# Designing a minibinder for a gammaproteobacterial inclusion body protein

The target is an inclusion body protein from Gammaproteobacteria.

Target sequence: MSKIWTINVQVNTLYFKQQTAVGTWEQPVGGNMYWRNNVRMAAVSDNPADAISIGDGDSFSLQVGKDDTIKWIVSEVNPIYTNYRSMSMYGFDTGSNWNDNLTPPNTIITELEVAAVKTGFNAAKQPAERWIDASTIDISIPQTTVRAKAKNASISYLMKLVLIDVSDINNPRPINFFRIDPTIVIKLT

Starting binder: SNVQFLQSLYFASQLIEDIDQKLAFLAKAIEQAKKLLKESKDPEEREQIEFYIAFFTILYNRNKAKQ

Modelled complex:
Amino acid sequence: MSKIWTINVQVNTLYFKQQTAVGTWEQPVGGNMYWRNNVRMAAVSDNPADAISIGDGDSFSLQVGKDDTIKWIVSEVNPIYTNYRSMSMYGFDTGSNWNDNLTPPNTIITELEVAAVKTGFNAAKQPAERWIDASTIDISIPQTTVRAKAKNASISYLMKLVLIDVSDINNPRPINFFRIDPTIVIKLT
Amino acid sequence: SNVQFLQSLYFASQLIEDIDQKLAFLAKAIEQAKKLLKESKDPEEREQIEFYIAFFTILYNRNKAKQ
């Protein structure tokens, strides 16, 4: 049975805000250093018994099989920073080895259930289940599928990321542009 | 870290399209979070694990109601 892999790209947006090198949409910052523990990637399959794959930015490698789906989501490692900044993936640089083995990346829009405070919550201390509720937001999710005719391959790719100032909800604006160079490993058995 | 692992389970649960599969995943995520809580000694980590147990449970119940 084919798997759905979710890659959680966990970023420290304060670290990225403090970078002095300036990127553009066309030429994002990267290539001279991995971002170390300021980008941590974790992949989880839709079968929770599968081992999780973890790595820092450029060192991250995910092993997948034929017909597997791979989805990326970018998240903030420190939830307080989400009041000020967001990091979003805006593109990929792929190559011919990608197209032989993986479908072109495409985006889908999906609903994400996010934590909210229940209506009528007061300040009295209570267990979390008494005050947590959920609401939804729409997000864009890039994805690809491993082709049925894929072969054993190690595929490097570039993730293009934009750091966005969201402190003014009426005027979000890009701060800088970054790239990360991880790997997908197709292993057929 | 254990908290980053639970966050990754959360995102994976959100991208499962099949409702029965999503519920089974959330049930397993709750089970995993409870095991991590029993082993955790850091008070701040324990608070975050308790948050994820509650949140996964809310998500499970919301999605079960739609079944």
């Amino acid at each position: 049975m084919s798997k759905i892999w979710t890659i959680n790209v966990q970023v420290n947006t304060l670290y990225f805000k403090q970078q002095t090198a300036v990127g553009t949409w066309e030429q994002p910052v990267g290539g001279n250093m991995y971002w170390r523990n300021n980008v941590r990637m974790a992949a989880v399959s839709d079968n929770p018994a599968d081992a999780i794959s973890i790595g820092d930015g450029d060192s991250f490698s995910l092993q997948v099989g034929k017909d597997d789906t791979i989805k990326w989501i970018v998240s903030e490692v420190n939830p307080i920073y989400t009041n000020y900044r967001s990091m979003s993936m805006y593109g990929f640089d792929t190559g011919s080895n990608w197209n032989d083995n993986l479908t072109p990346p495409n985006t889908i829009i999906t609903e994400l259930e996010v934590a909210a405070v229940k209506t009528g919550f007061n300040a009295a201390k209570q267990p979390a289940e008494r005050w947590i509720d959920a609401s939804t937001i729409d997000i864009s999710i890039p994805q690809t599928t491993v082709r049925a005719k894929a072969k054993n391959a190690s595929i490097s790719y570039l993730m293009k990321l934009v750091l966005i100032d969201v402190s003014d909800i009426n005027n979000p604006r890009p701060i800088n542009f970054f790239r990360i160079d991880p790997t997908i490993v197709i292993k057929l058995t | 870290s254990n908290v980053q692992f639970l966050q990754s389970l959360y995102f994976a649960s959100q991208l499962i399209e099949d409702i029965d599969q999503k519920l089974a995943f959330l049930a397993k995520a709750i089970e995993q979070a409870k095991k991590l809580l029993k082993e955790s000694k850091d008070p701040e980590e324990r608070e975050q694990i308790e948050f994820y147990i509650a949140f996964f449970t809310i998500l499970y119940n919301r999605n079960k109601a739609k079944q």

All structures and binding effects here are computed rather than measured, so they may be mistaken.

## 1. What does Q4N+R62H do?

Prediction: Q4N+R62H is harmful. In binder helix 1, the shorter Asn4 still touches target Gln10 but no longer reaches Arg40. In helix 3, His62 trades arginine's salt bridge with target Glu113 for a hydrogen bond to Asp133. Either swap could be responsible.

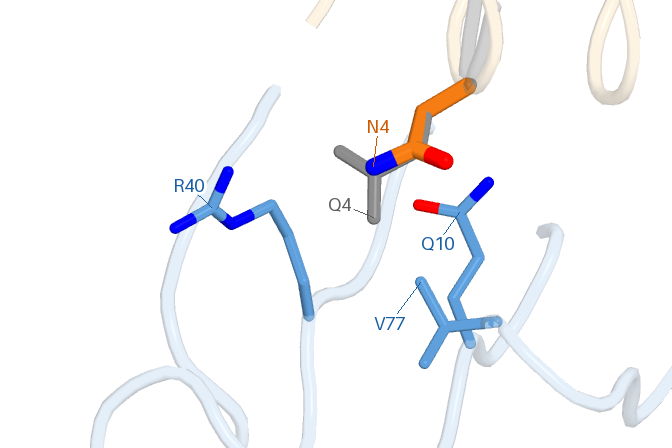
Q4N near target Gln10 and Arg40, with the old side chain gray, the new one orange and target residues blue. In every panel, a dashed line is a polar contact in that particular model; some don't hold up in repeat predictions, and the text doesn't count them.

## 2. How does S8F+L15Q fare?

Prediction: S8F+L15Q has a negative effect. Both swaps lie in binder helix 1. Phe8 rests against target Asn8 and Ala42 but cannot make serine's hydrogen bond to Asn8. Gln15 puts a polar amide beside target Thr6, Lys71 and Ile73, giving up leucine's contact with Ile141.

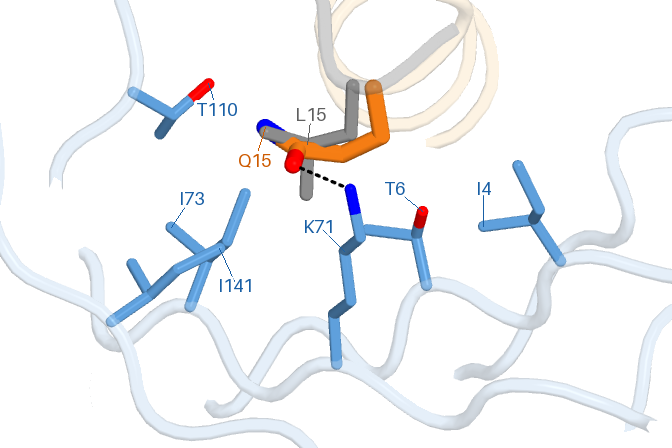
L15Q among target Thr6, Lys71, Ile73 and Ile141.

## 3. What happens with S8T+Y10F?

Prediction: S8T+Y10F is very harmful. Binder Thr8 keeps the hydrogen bond to target Asn8 and adds packing. Phe10, lacking tyrosine's hydroxyl, loses both the bond to target Glu113's backbone and the contact with Leu112. Binder Gln14 and Lys22 also lose their bonds to the Glu113 side chain. That points toward Y10F, though the pair leaves it unproven.

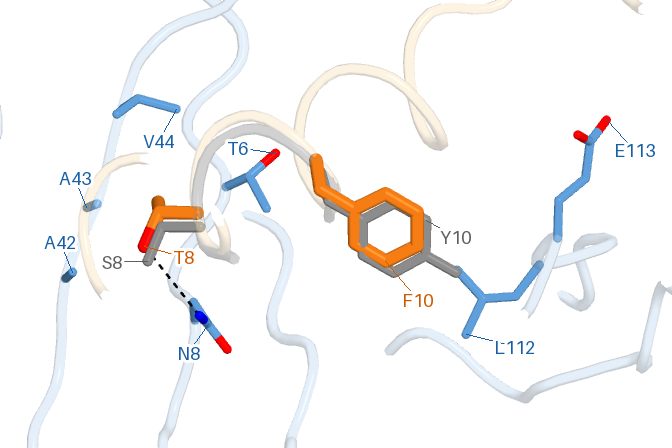
S8T and Y10F with target Asn8, Val44, Leu112 and Glu113.

## 4. How does helix 3 take F55H+I58F?

Prediction: The effect of F55H+I58F is strongly negative. The binder's smaller, more polar His55 keeps target Ala115 but loses Val114, while Phe58 adds Ala134 to its contacts with Ile132 and Asp133. Binder Tyr10 comes away from target Leu112, suggesting that the altered packing disturbs helix 1 too.

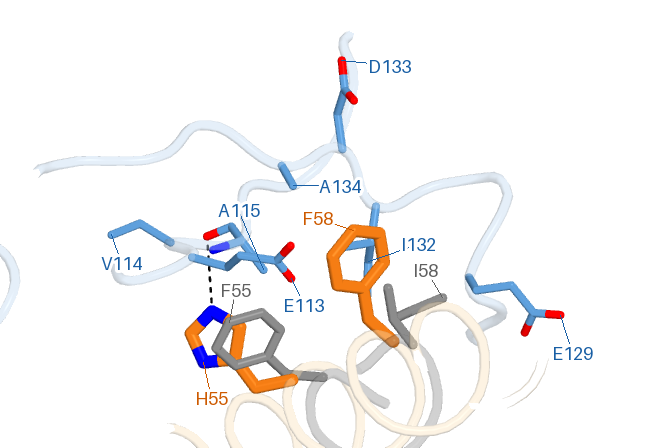
F55H and I58F facing target Val114, Ala115, Ile132 and Ala134.

## 5. What comes of E17R+F51T?

Prediction: E17R+F51T does a great deal of harm. Binder residue 17, in a loop, only grazes the target before and after. In helix 3, Phe51 lies against target Ala115 and Ile132, whereas the small Thr51 makes no lasting contact. Losing that hydrophobic cover is a plausible cause, although the charge reversal may contribute.

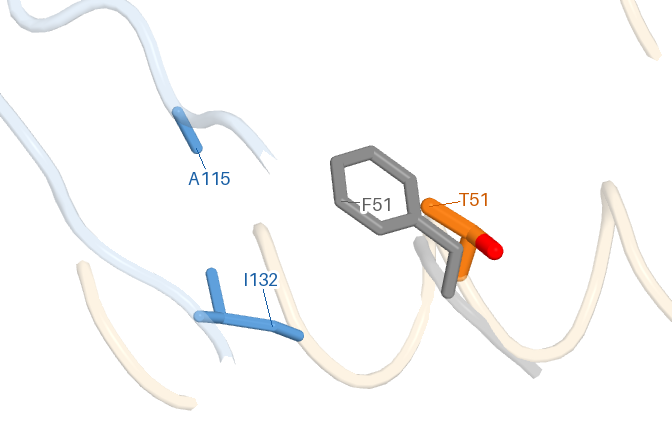
F51T opposite target Ala115 and Ile132.

## 6. What does F25N+R62E change?

Prediction: F25N+R62E is severely harmful, and the binder can no longer be placed with confidence. The new contacts are therefore unknown. The swaps remove the helix 2 ring that covered target Val44, Asp46 and Pro48, and put a negative charge where binder Arg62 paired with target Glu113. Both lost packing and repulsion could matter.

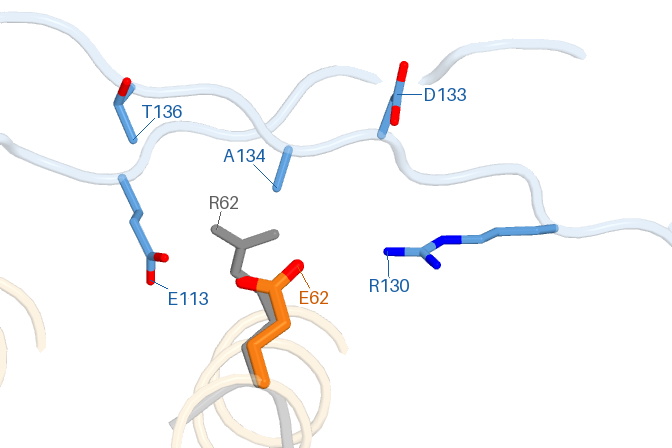
R62E with target Glu113, Asp133 and Ala134.

## 7. What is the effect of L59H?

Prediction: L59H alone has a large negative effect. Leu59, in binder helix 3, leans on target Glu113. Histidine does too, and adds a hydrogen bond, but binder Gln14 and Lys22 lose their bonds to that glutamate. The new bond seems to come at the expense of an existing network.

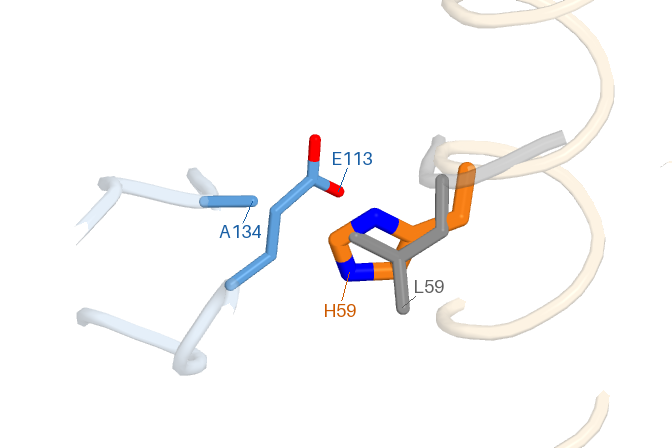
L59H beside target Glu113 and Ala134.

## 8. How does Y10V+F25I turn out?

Prediction: Y10V+F25I is highly harmful. Two binder aromatics become shorter, branched side chains. Val10 has no stable hold on the target, and Ile25 keeps Pro48 but loses Val44 and Asp46. Binder Gln14, Lys22 and Asn63 all lose bonds to target Glu113. Hydrophobicity without enough reach appears insufficient at one or both sites.

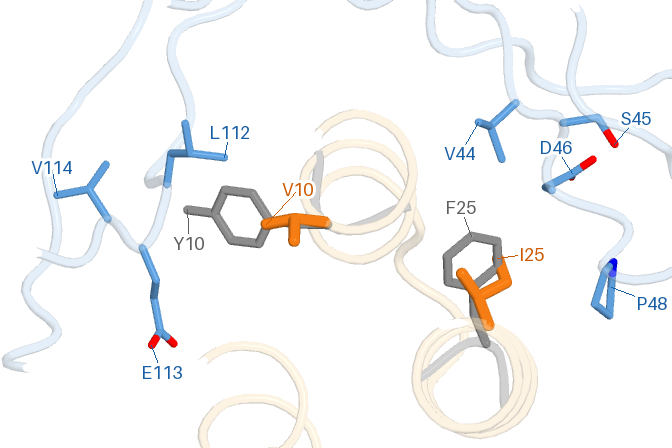
Y10V and F25I with target Val44, Pro48, Leu112 and Glu113.

## 9. Does E17N make a difference?

Prediction: E17N is harmless but brings no gain. The binder's Glu17 only brushes target Lys71, and Asn17 makes no persistent contact, so this loop residue probably contributes little. The starting sequence remains the working design.

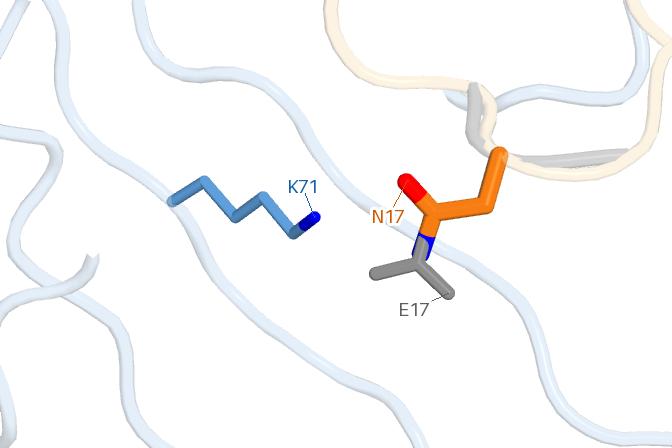
E17N near target Lys71.

## 10. What does Q4F do in helix 1?

Prediction: Q4F is helpful. Binder Gln4 hydrogen-bonds to target Gln10 and Arg40. Phenylalanine gives up those bonds but lies across Gln10, Arg40, Met41 and Ala42. Polar residues still offer carbon surface to pack against, and covering it seems worth more here than bonds that water can also supply. Q4F joins the working design.

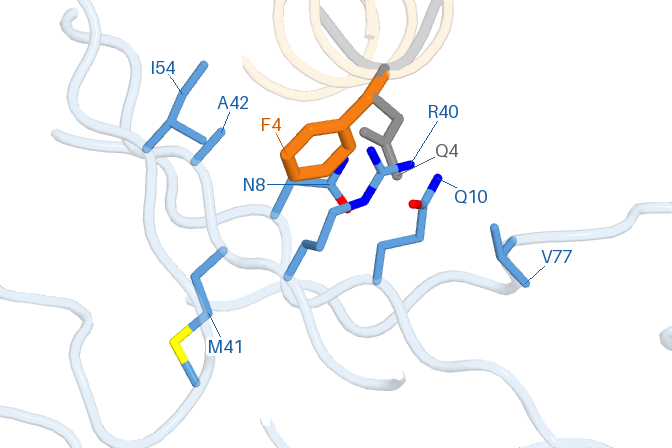
Q4F with target Gln10, Arg40, Met41 and Ala42.

## 11. How does Y10R+L59V compare?

Prediction: Y10R+L59V has a negative effect relative to the working design. Binder Arg10 preserves the hydrogen bond to target Glu113's backbone but not the packing on Leu112. Val59 still touches Glu113. The backbone bond may be only part of what tyrosine offers, although the shorter residue 59 could share the blame.

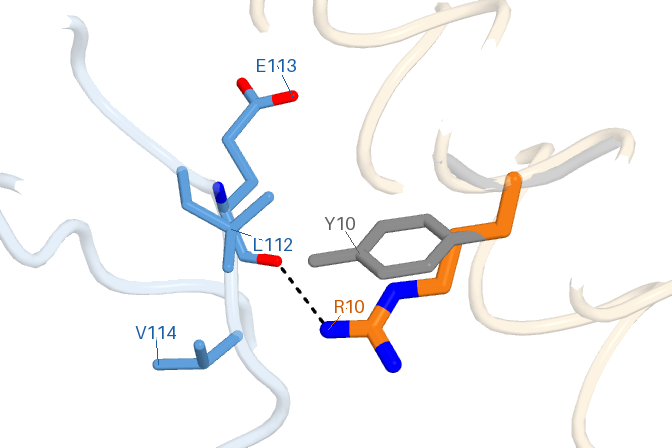
Y10R alongside target Leu112, Glu113 and Val114.

## 12. What follows from Q14Y?

Prediction: Q14Y is very harmful. Gln14, in binder helix 1, bonds to both the backbone and side chain of target Glu113. Tyrosine instead settles along Thr110, Glu111 and Leu112, bonding to the backbone of the last two. Binder Lys22 and Asn63 also release Glu113, and the new contacts apparently cannot compensate.

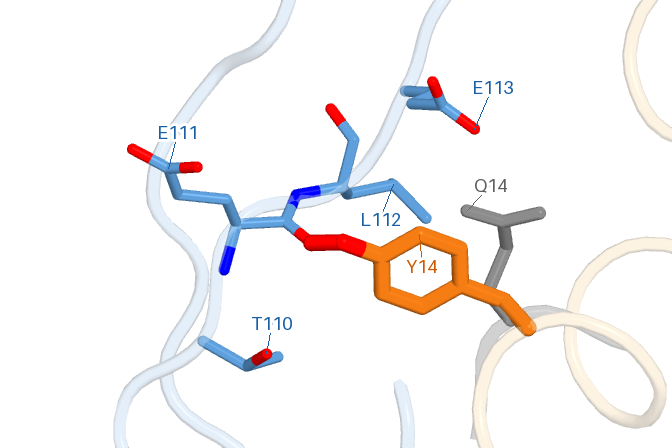
Q14Y along target Thr110, Glu111, Leu112 and Glu113.

## 13. Where does L15V+I58V lead?

Prediction: The effect of L15V+I58V is positive. Binder Val15 keeps target Lys71 while losing Thr6, Ile73 and Ile141. Val58 retains target Ile132 and picks up Asp133, and binder Phe4 now reaches target Asn8. Smaller side chains may let the helices seat better, but the contacts do not clearly explain the gain or show which swap provides it. Both enter the working design.

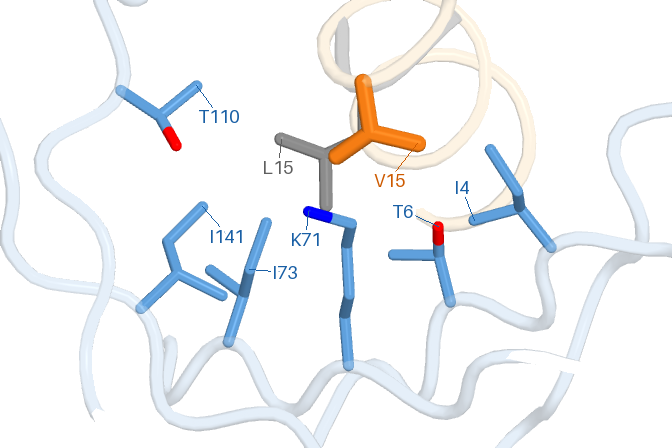
L15V with target Thr6, Lys71, Ile73 and Ile141.

## 14. Does Q21K shift the balance?

Prediction: Q21K is neutral. In the working design, Gln21 in helix 2 hydrogen-bonds to the backbone and side chain of target Asp46. Lysine substitutes a salt bridge and some packing, apparently an even trade. Gln21 stays.

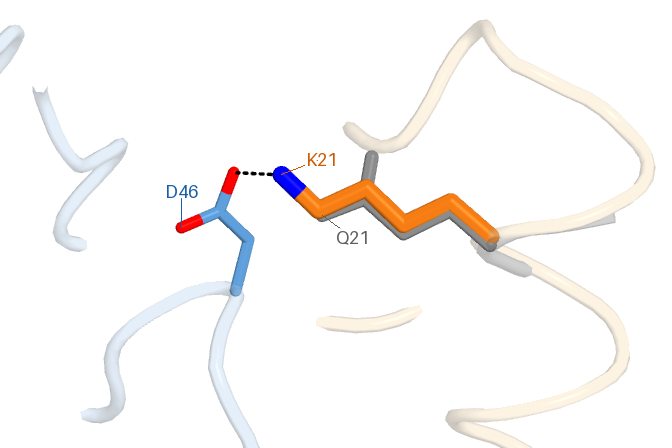
Q21K next to target Asp46.

## 15. How does N61E play out?

Prediction: N61E is harmless, with no advantage. Neither side chain at this helix 3 position contacts the target consistently. Binder Ala54 loses target Ala128 and Glu129, and binder Arg62 loses its bond to target Ala134, yet the outcome hardly moves. The swap is not kept.

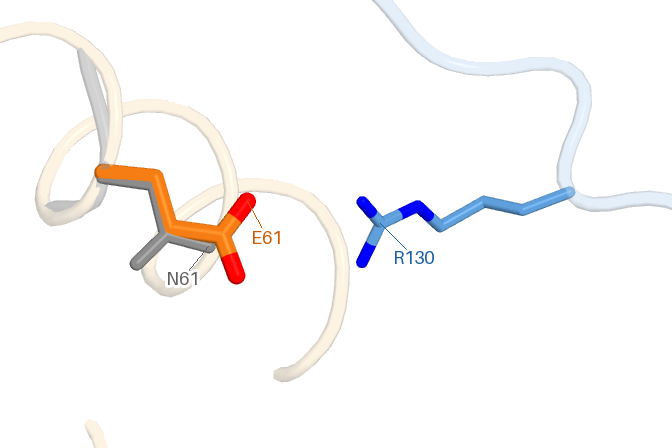
N61E near target Arg130.

## 16. What happens with Y10E?

Prediction: Y10E is harmful. Binder Tyr10 rests on target Leu112 and Glu113 and bonds to the latter's backbone, while glutamate only skims Glu113. Binder Gln14 and Lys22 again lose bonds there. Like charges may repel, but the neutral replacements also accompanied these losses, so the missing tyrosine is the likelier common cause.

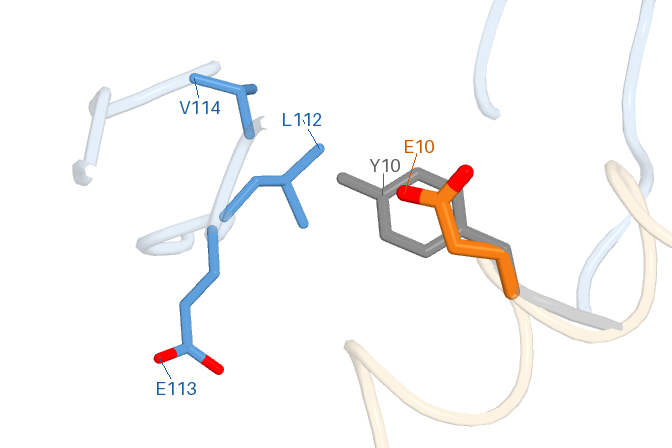
Y10E facing target Leu112, Glu113 and Val114.

## 17. What does R62K bring?

Prediction: R62K leaves the outcome essentially unchanged. Binder Lys62 forms its salt bridge with target Asp133 instead of Glu113, and still touches Ala134 without the backbone hydrogen bond. A positive charge seems to serve with either acidic partner. The working design keeps arginine.

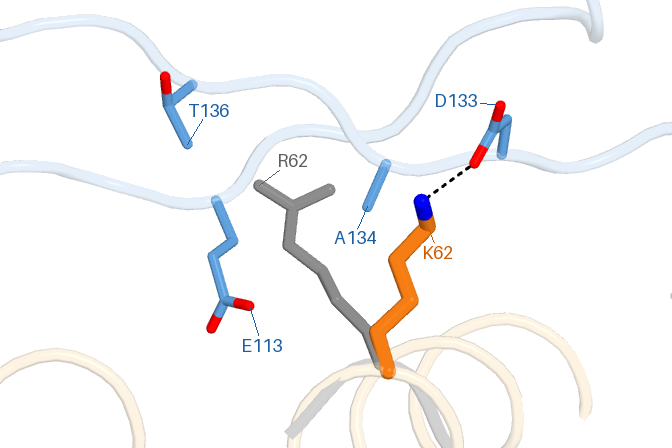
R62K among target Glu113, Asp133 and Ala134.

## What does this target want from a binder?

The best design carries Q4F+L15V+I58V. It is predicted to bind far better than the start, with a confidently modelled interface.

Final binder: SNVFFLQSLYFASQVIEDIDQKLAFLAKAIEQAKKLLKESKDPEEREQIEFYIAFFTVLYNRNKAKQ

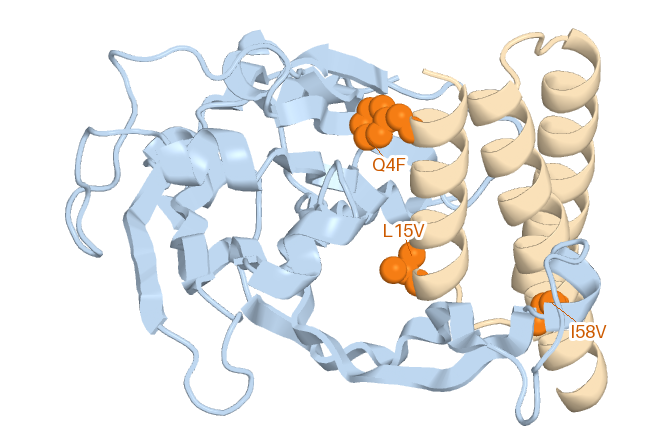
The final complex, with the target pale blue, the binder pale orange and side chains that differ from the start as orange spheres.

Above all, the predictions favor preserving the network around target Glu113. Binder Tyr10 and Gln14 bond to its backbone, Gln14, Lys22 and Asn63 engage its side chain, and Leu59 rests against it. Every design that replaced Tyr10, Gln14 or Leu59 fared worse, including each single swap. Binder position 62 appears to suit a positive charge, either arginine or lysine.

Around that network, the predictions favor aromatic cover. The clearest case is binder Phe4 across target Gln10, Arg40, Met41 and Ala42. Paired swaps also support keeping binder Phe25 on target Val44 and Pro48, Phe51 on Ala115 and Ile132, and Phe55 on Val114 and Ala115. Valines at binder positions 15 and 58 are favored together, while positions 17, 21 and 61 tolerate the single polar swaps tried.

The changes to avoid are shrinking those aromatics, putting acidic side chains near target Glu113, and adding a hydrogen bond that displaces the ones already there.